Fitting a minibinder to a YfiR family protein

A surface that mixes oily and charged groups poses a chemical problem: a binder must cover the nonpolar side chains without stranding polar ones away from water. The site considered here, on a YfiR family protein from Thalassobaculum, is such a surface, with phenylalanines and leucines lying near lysines and arginines.

The target sequence is: MALASLLATGAVAHPDDDPKAAAVKAAFVYNFAKFATWPARRFLSPSAPVILCVRGDDLEWRALRPLTEKQIGEHPVEVRVLDADMPVDACHIFFSSEFVSGGSLRDALATASRYAVLMVSDMPGFASLGGHIGLVQDHNRLRFQVNLDSVTRTGVKLSSKLLQLAEIVGPASQ

The starting binder, a 69-residue minibinder, is: MSEDQIADFLLLSDDPDSLIYLFRILKKNGYDLRERVKEAIRRIKEEGSLSDEEFDEFVKKMEEILESE

Modelled complex:
């Protein structure tokens, strides 16, 4: 089977052919959620779930699925797999390896700012383009970038413990 | 971030279930965890949040992680 089918999904741009790398990315996403605080209005009750959303055509959703067994404080983690045309406004944190037509980054960020959704991606340049948290893989090392101005506009707050380890990138050009 | 900084970030959690999950991931990815397992066991013991039975199970799982692969 040709790699062209993987290119059609955009999956070739990220290392999700390596299950170990996908598991480390899932661990990062879990920690981002543990060290984030959403506005109280994003929870219907003290035990309402933290909703982690992922695109269904991304191979990494399988590495994120075990998080449904975890909790963040009193909030159980719920993992939702979204189709390309489903809105992200119910999510607390959203992971995707790329943004396809109909889901442009600018539109997704506007929704995220309105509904306090934390946007995470390993798409190249994600944080520099205005995304919230970008995962950057350099050989066998993973690091992350935070666009603090973009995160601040959502009302989601990130712990100083997380920010001390982040590469803070400037705001997207206005 | 160095591998040490990555491990230190991922292991900031202080609850046993999160530590077991994260140590398994790091072990499978080739991280050297021997000193970090000892530190995690010490932290959980000092906090005293687990019954003796729960703590023994935690230590057993952590030692199994070191011996895996």
């Amino acid at each position: 089977m040709a790699l062209a089918s993987l290119l059609a999904t955009g999956a070739v741009a990220h290392p999700d052919d390596d299950p170990k790398a996908a598991a480390v990315k899932a661990a990062f996403v879990y920690n981002f959620a543990k060290f984030a605080t959403w506005p109280a209005r994003r929870f219907l009750s003290p035990s309402a779930p933290v909703i982690l959303c992922v695109r269904g055509d991304d191979l990494e959703w399988r590495a994120l699925r075990p998080l449904t067994e975890k909790q963040i404080g009193e909030h159980p983690v719920e993992v939702r797999v979204l189709d390309a045309d489903m809105p992200v406004d119910a999510c607390h944190i959203f992971f995707s390896s790329e943004f396809v037509s109909g889901g442009s980054l600018r539109d997704a960020l506007a929704t995220a700012s309105r509904y306090a959704v934390l946007m995470v991606s390993d798409m190249p340049g994600f944080a520099s383009l205005g995304g919230h948290i970008g995962l950057v893989q350099d050989h066998n090392r993973l690091r992350f970038q935070v666009n603090l101005d973009s995160v601040t506009r959502t009302g989601v707050k990130l712990s100083s413990k997380l920010l001390q380890l982040a590469e803070i990138v400037g705001p997207a050009s206005q | 971030m160095s591998e040490d900084q990555i491990a230190d970030f991922l292991l900031l959690s202080d609850d046993p279930d999160s530590l077991i999950y994260l140590f398994r991931i790091l072990k499978k990815n080739g991280y050297d965890l021997r000193e970090r397992v000892k530190e995690a066991i010490r932290r959980i013991k000092e906090e005293g949040s687990l019954s003796d039975e729960e703590f023994d199970e935690f230590v057993k799982k952590m030692e199994e992680i070191l011996e895996s692969e």

However plausible they seem, the structures and binding effects below are all computed, not measured. Each step alters the baseline, meaning the best design so far, and is compared with it.

Problem: Step 1 makes F9H and L12M in the binder's first helix. Phe9 nestles among the target's Phe28, Asn31, Phe32, Phe144, Leu162 and Leu165, while Leu12 rests on its Phe35. What does this pair do to binding?

Solution: It is predicted to impair binding, and no reliable bound structure emerges. Polar histidine may suit the oily pocket poorly, though methionine could share the blame.

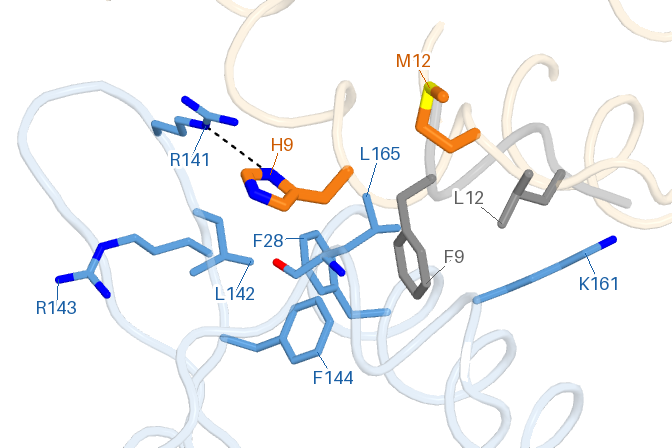
F9H and L12M near target Phe28, Phe144 and Leu165, with old side chains gray, new ones orange and target residues blue. The close-ups each come from a single predicted structure, whose polar contacts are dashed; the text goes by what most predictions agree on, which may be fewer bonds.

Problem: Step 2 combines F9D, at the same pocket, with S13I, where the binder's loop serine grazes target Lys34. What is the expected affinity change?

Solution: A decrease is expected, and the binder's placement becomes uncertain. Burying a carboxylate is costly, which makes Asp9 the likelier culprit, but Ile13 is not tested separately.

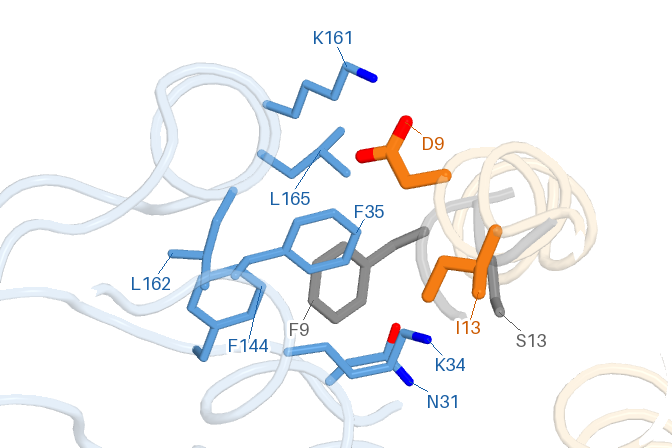
F9D and S13I laid onto the earlier design's pose, near target Asn31, Lys34 and Phe144.

Problem: Step 3 makes L10Q and L22F. The binder's Leu10 touches target Ala27, Phe28 and Asn31, and Leu22, in its second helix, also meets Ala27. Is this a gain-of-binding variant?

Solution: No, it is predicted to lose binding, with no trustworthy pose. Glutamine may weaken a nonpolar contact, or phenylalanine may fit awkwardly; the two cannot be told apart.

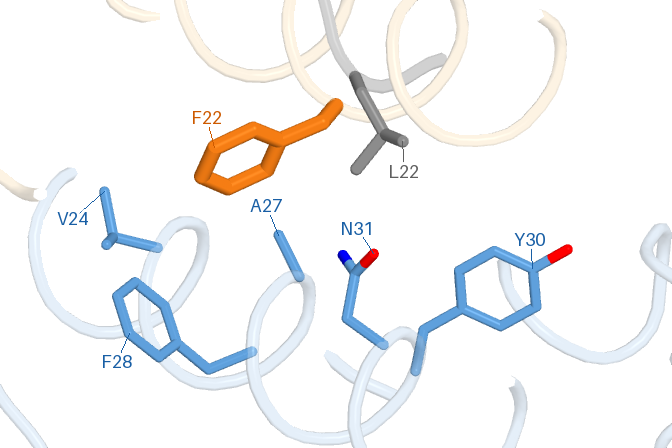
L22F beside target Ala27, Tyr30 and Asn31.

Problem: Step 4 is N29Q. The binder's Asn29 hydrogen-bonds to the backbone of target Lys20 and lies against Lys20 and Val24. Explain what lengthening it does to binding.

Solution: It leaves predicted binding about the same, so the baseline stays. Gln29 keeps only the Val24 contact, while binder Lys28 settles against Lys20. The lost hydrogen bond apparently matters little.

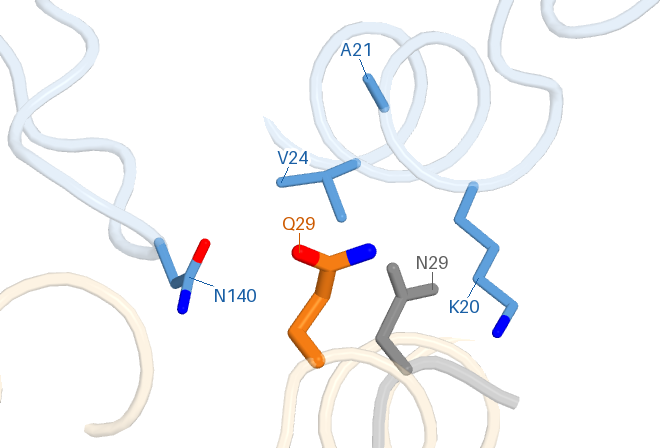
N29Q near target Lys20 and Val24.

Problem: Step 5 is I6Y, replacing a first-helix isoleucine that leans on target Phe28 and Leu142. How should affinity change?

Solution: No change to speak of is predicted, and the substitution is not kept. Tyr6 retains both contacts and adds packing and a hydrogen bond with target Arg141. Elsewhere, binder Met1 leaves target Phe144 and binder Asn29 loses its hydrogen bond, so gains and losses may cancel.

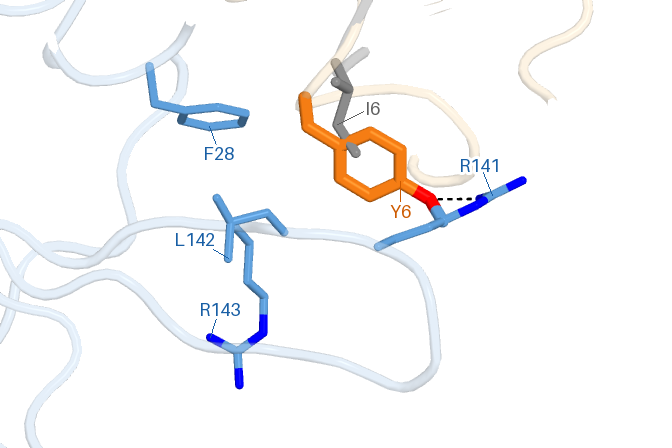
I6Y among target Phe28, Arg141 and Leu142.

Problem: Step 6 makes Y21I and K28E in the second helix. Tyr21 lies against the target's Tyr30, Leu67 and Lys70, and the backbone of Lys28 hydrogen-bonds to target Lys20. Should this count as a gain of binding?

Solution: No, a loss is predicted, and the complex cannot be modelled with confidence. Isoleucine may fail to cover what the broad ring covers, although the charge reversal could also contribute.

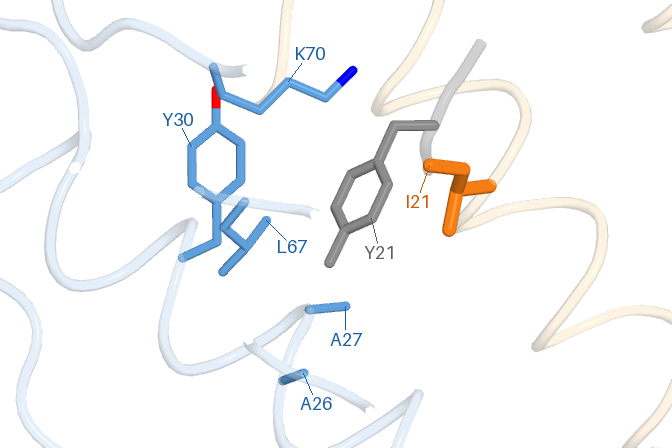
Y21I facing target Tyr30, Leu67 and Lys70.

Problem: Step 7 pairs F9D with L12M, changing the binder residues that fill the pocket and touch target Phe35. What happens to binding?

Solution: Predicted binding is impaired, again without a dependable pose. Every pair so far that puts a polar residue at position 9 fares poorly, which casts suspicion on that position without isolating it.

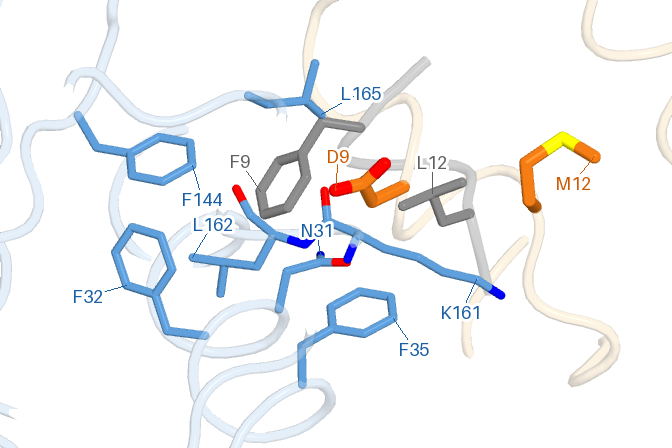
F9D and L12M laid onto the earlier design's pose, near target Phe32, Phe35 and Phe144.

Problem: Step 8 is S18D. Early in the binder's second helix, Ser18 touches target Tyr30 and hydrogen-bonds to it. What affinity change is expected?

Solution: An increase is expected, and this becomes the baseline. Asp18 preserves both interactions and forms salt bridges with target Lys34 and Lys70. Binder Asp15 gives up its own bridge to Lys34, but a carboxylate that reaches both lysines probably more than compensates.

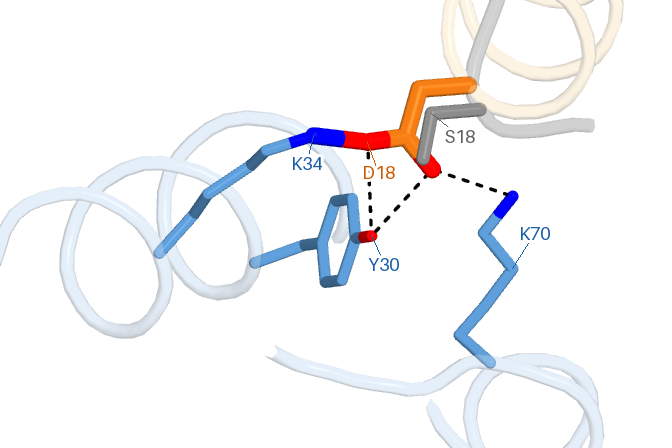
S18D with target Tyr30, Lys34 and Lys70.

Problem: Step 9 is A7L, at a first-helix alanine that has no lasting contact with the target. Is this a gain-of-binding variant?

Solution: Yes, it gains predicted binding and joins Asp18 in the baseline. Leu7 makes no lasting contact either, so the interface does not explain the result. Better packing within the binder is one possibility.

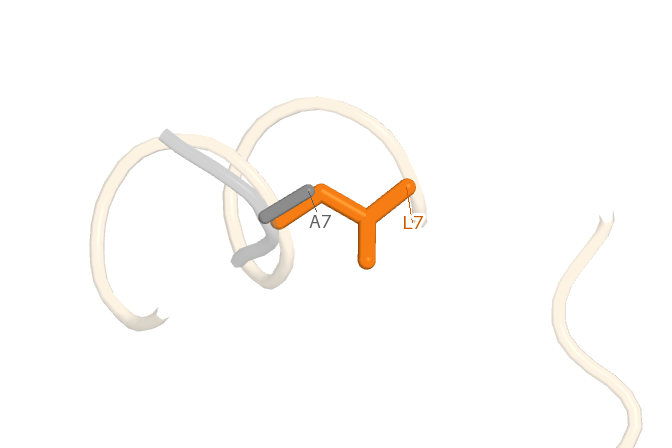
A7L, with no target residue close enough to be drawn.

Problem: Step 10 is F9Y. The binder's Phe9 occupies its pocket and now also makes a backbone hydrogen bond to target Asn31. Explain what one added hydroxyl does to binding.

Solution: It severely impairs predicted binding. Tyr9 touches the same residues and hydrogen-bonds to the backbone of target Phe28 and Phe32, but the bond to Asn31 disappears. The new bonds probably cannot repay the cost of forcing a hydroxyl into a snug, oily space.

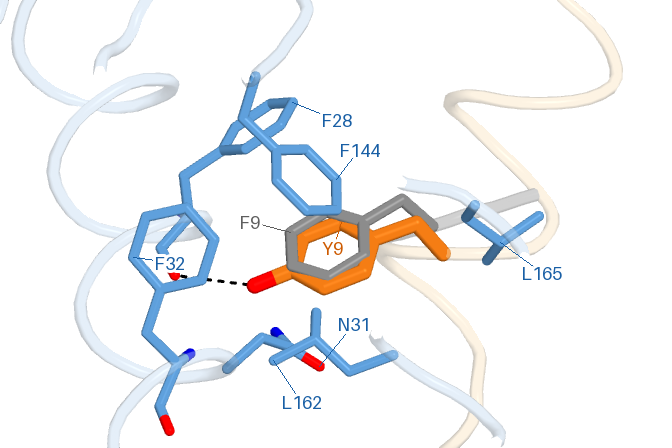
F9Y surrounded by target Phe28, Phe32, Phe144 and Leu162.

Problem: Step 11 is L10I. In this baseline, Leu10 contacts target Ala27 and Phe28, and its backbone hydrogen-bonds to Asn31. What is the expected effect on affinity?

Solution: The prediction is a decrease, so leucine stays. Ile10 holds on to Phe28 alone. Isoleucine is just as oily but branches closer to the backbone, which suggests that shape matters here.

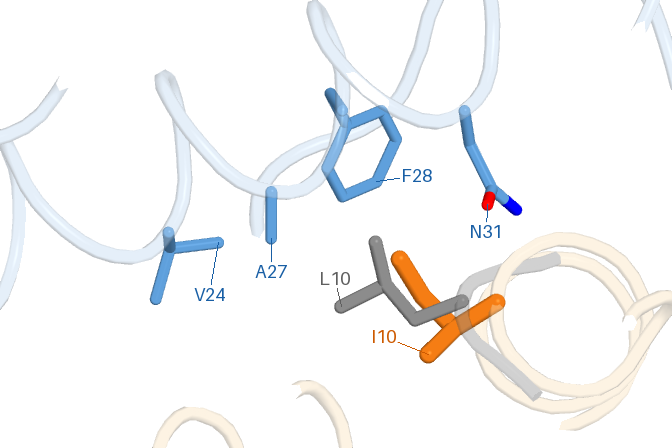
L10I near target Ala27, Phe28 and Asn31.

Problem: Step 12 is D18T, replacing the binder aspartate that engages target Tyr30, Lys34 and Lys70. Does this variant gain binding?

Solution: No, it is predicted to lose a great deal. Thr18 still touches Tyr30 but has neither the salt bridges nor the hydrogen bond, which even serine makes. This supports the idea that these polar links underlie the benefit of Asp18.

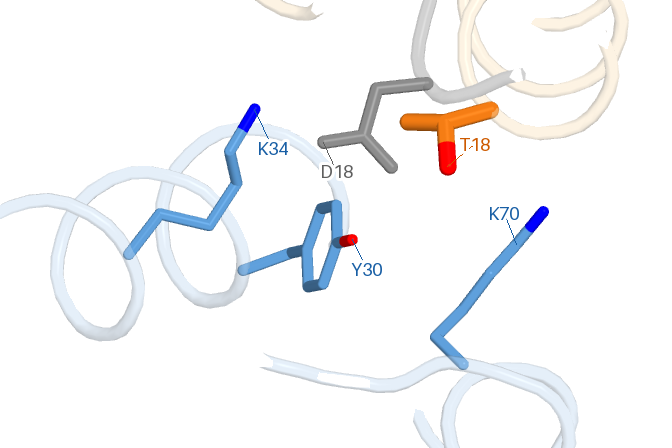
D18T beside target Tyr30, Lys34 and Lys70.

Problem: Step 13 is F9I, putting an aliphatic side chain where the binder's ring meets target Phe28, Phe32 and Phe144. What does it do to binding?

Solution: Predicted binding falls sharply. Ile9 loses the Phe32 contact and the backbone bond to Asn31, and binder Leu10 slips off target Ala27. Taken with tyrosine, this suggests that the pocket needs a side chain both nonpolar and shaped to fill it.

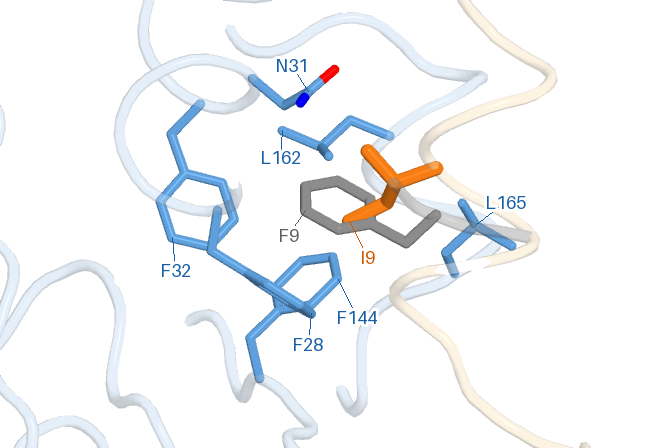
F9I among target Phe28, Phe32 and Phe144.

Problem: Step 14 makes I25Q and K28P toward the end of the second helix. Ile25 contacts target Ala23, and Lys28 only brushes target Lys20. What change in affinity should follow?

Solution: Hardly any is predicted, and the baseline stands. Gln25 touches Ala23 and Ala27, and Pro28 rests against Lys20. Proline usually disrupts helices, so this end of the interface seems forgiving, unless the two effects offset each other.

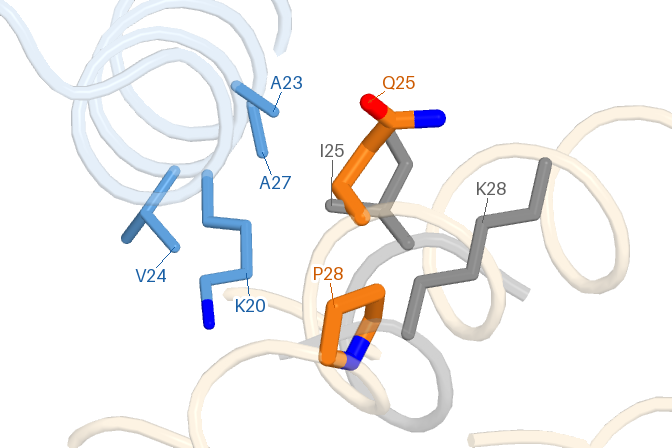
I25Q and K28P near target Lys20, Ala23 and Ala27.

Problem: Step 15 combines L22Y with V37A. The binder's Leu22 touches target Ala27, while Val37, in the third helix, makes no persistent target contact. Should this be considered a gain-of-binding variant?

Solution: Yes, the predicted gain is large, and both substitutions enter the baseline. Tyr22 spreads across target Ala27, Tyr30 and Asn31 and hydrogen-bonds to Asn31. Binder Asp15 regains its bridge to target Lys34, while Ala37 stays off the interface. Tyrosine's ring and hydroxyl offer a plausible reason, but neither substitution is tested alone, and the earlier pair containing Phe22 settles nothing.

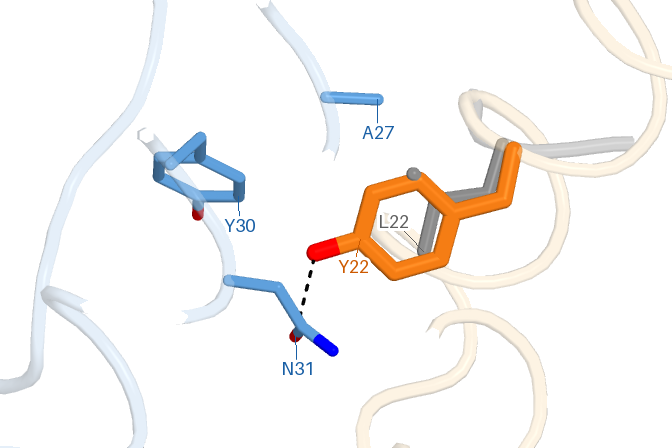
L22Y against target Ala27, Tyr30 and Asn31.

Problem: Step 16 makes Q5K and D18T. The binder's Gln5 shares a backbone-to-backbone hydrogen bond with target Leu142 and touches Arg143 and Leu165; Asp18 binds Tyr30 and bridges Lys34 and Lys70. Explain the effect on binding.

Solution: Binding is predicted to weaken greatly. Lys5 merely grazes Leu165, and Thr18 scarcely reaches Tyr30 and Lys34. D18T alone causes a large drop in step 12 and could account for this one, so any repulsion between Lys5 and Arg143 remains a guess.

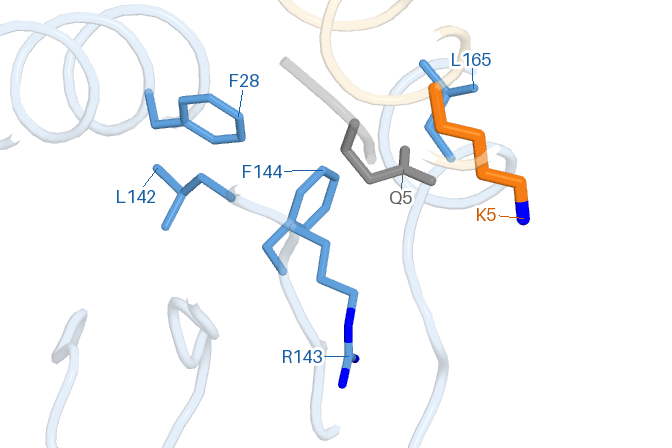
Q5K near target Leu142, Arg143 and Leu165.

Problem: Step 17 is E3D, shortening a glutamate in the binder's opening loop that lightly touches target Arg143. What is the expected affinity change?

Solution: Essentially none is expected, and the baseline is retained. Asp3 only skims target Arg141, Leu142 and Arg143, presumably too loosely for its length to matter.

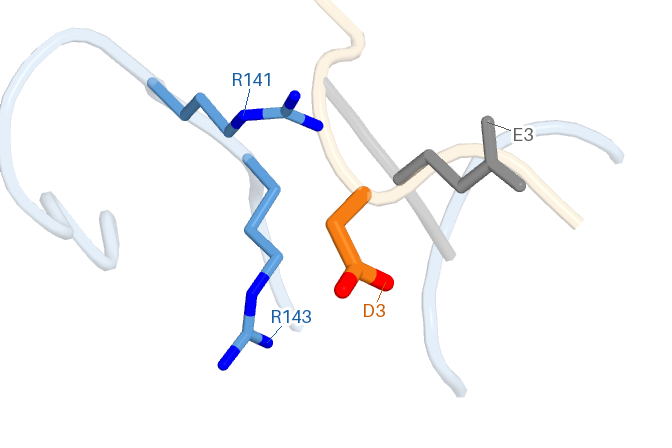
E3D near target Arg141 and Arg143.

The best design overall is the one from step 15, carrying A7L, S18D, L22Y and V37A. Its modelled interface is confident, and its predicted binding is far better than that of the starting binder.

Its sequence is: MSEDQILDFLLLSDDPDDLIYYFRILKKNGYDLRERAKEAIRRIKEEGSLSDEEFDEFVKKMEEILESE

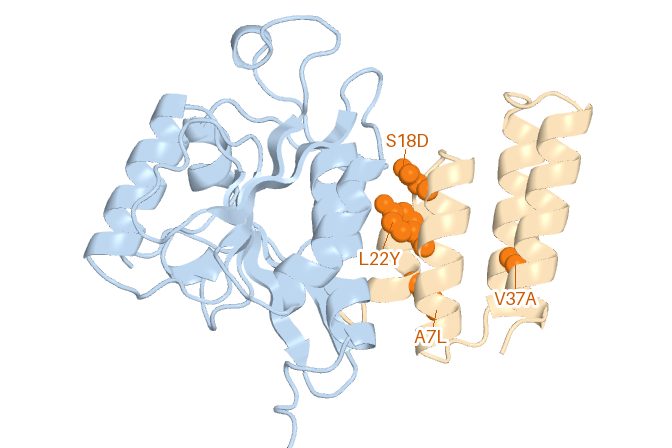
The final complex, with the target pale blue, the binder pale orange and the side chains that differ from the start as orange spheres.

What, then, does this target want? The predictions favor phenylalanine at binder position 9, filling the pocket lined by target Phe28, Phe32, Phe144, Leu162 and Leu165, with leucine beside it at position 10. They favor aspartate at 18, where it can reach target Tyr30, Lys34 and Lys70. Tyrosine at 22, bonded to target Asn31, is favored in company with Ala37, and Leu7 helps for reasons the contacts do not reveal. Binder Leu12 and Tyr21 add packing, though neither is tested alone, while positions 3, 6, 25, 28 and 29 appear to tolerate the changes tried.

The predictions argue against polar groups or a smaller branched side chain at position 9, isoleucine at 10 and threonine at 18. They favor a close nonpolar fit in the pocket, with negative charge placed where the target's lysines can meet it.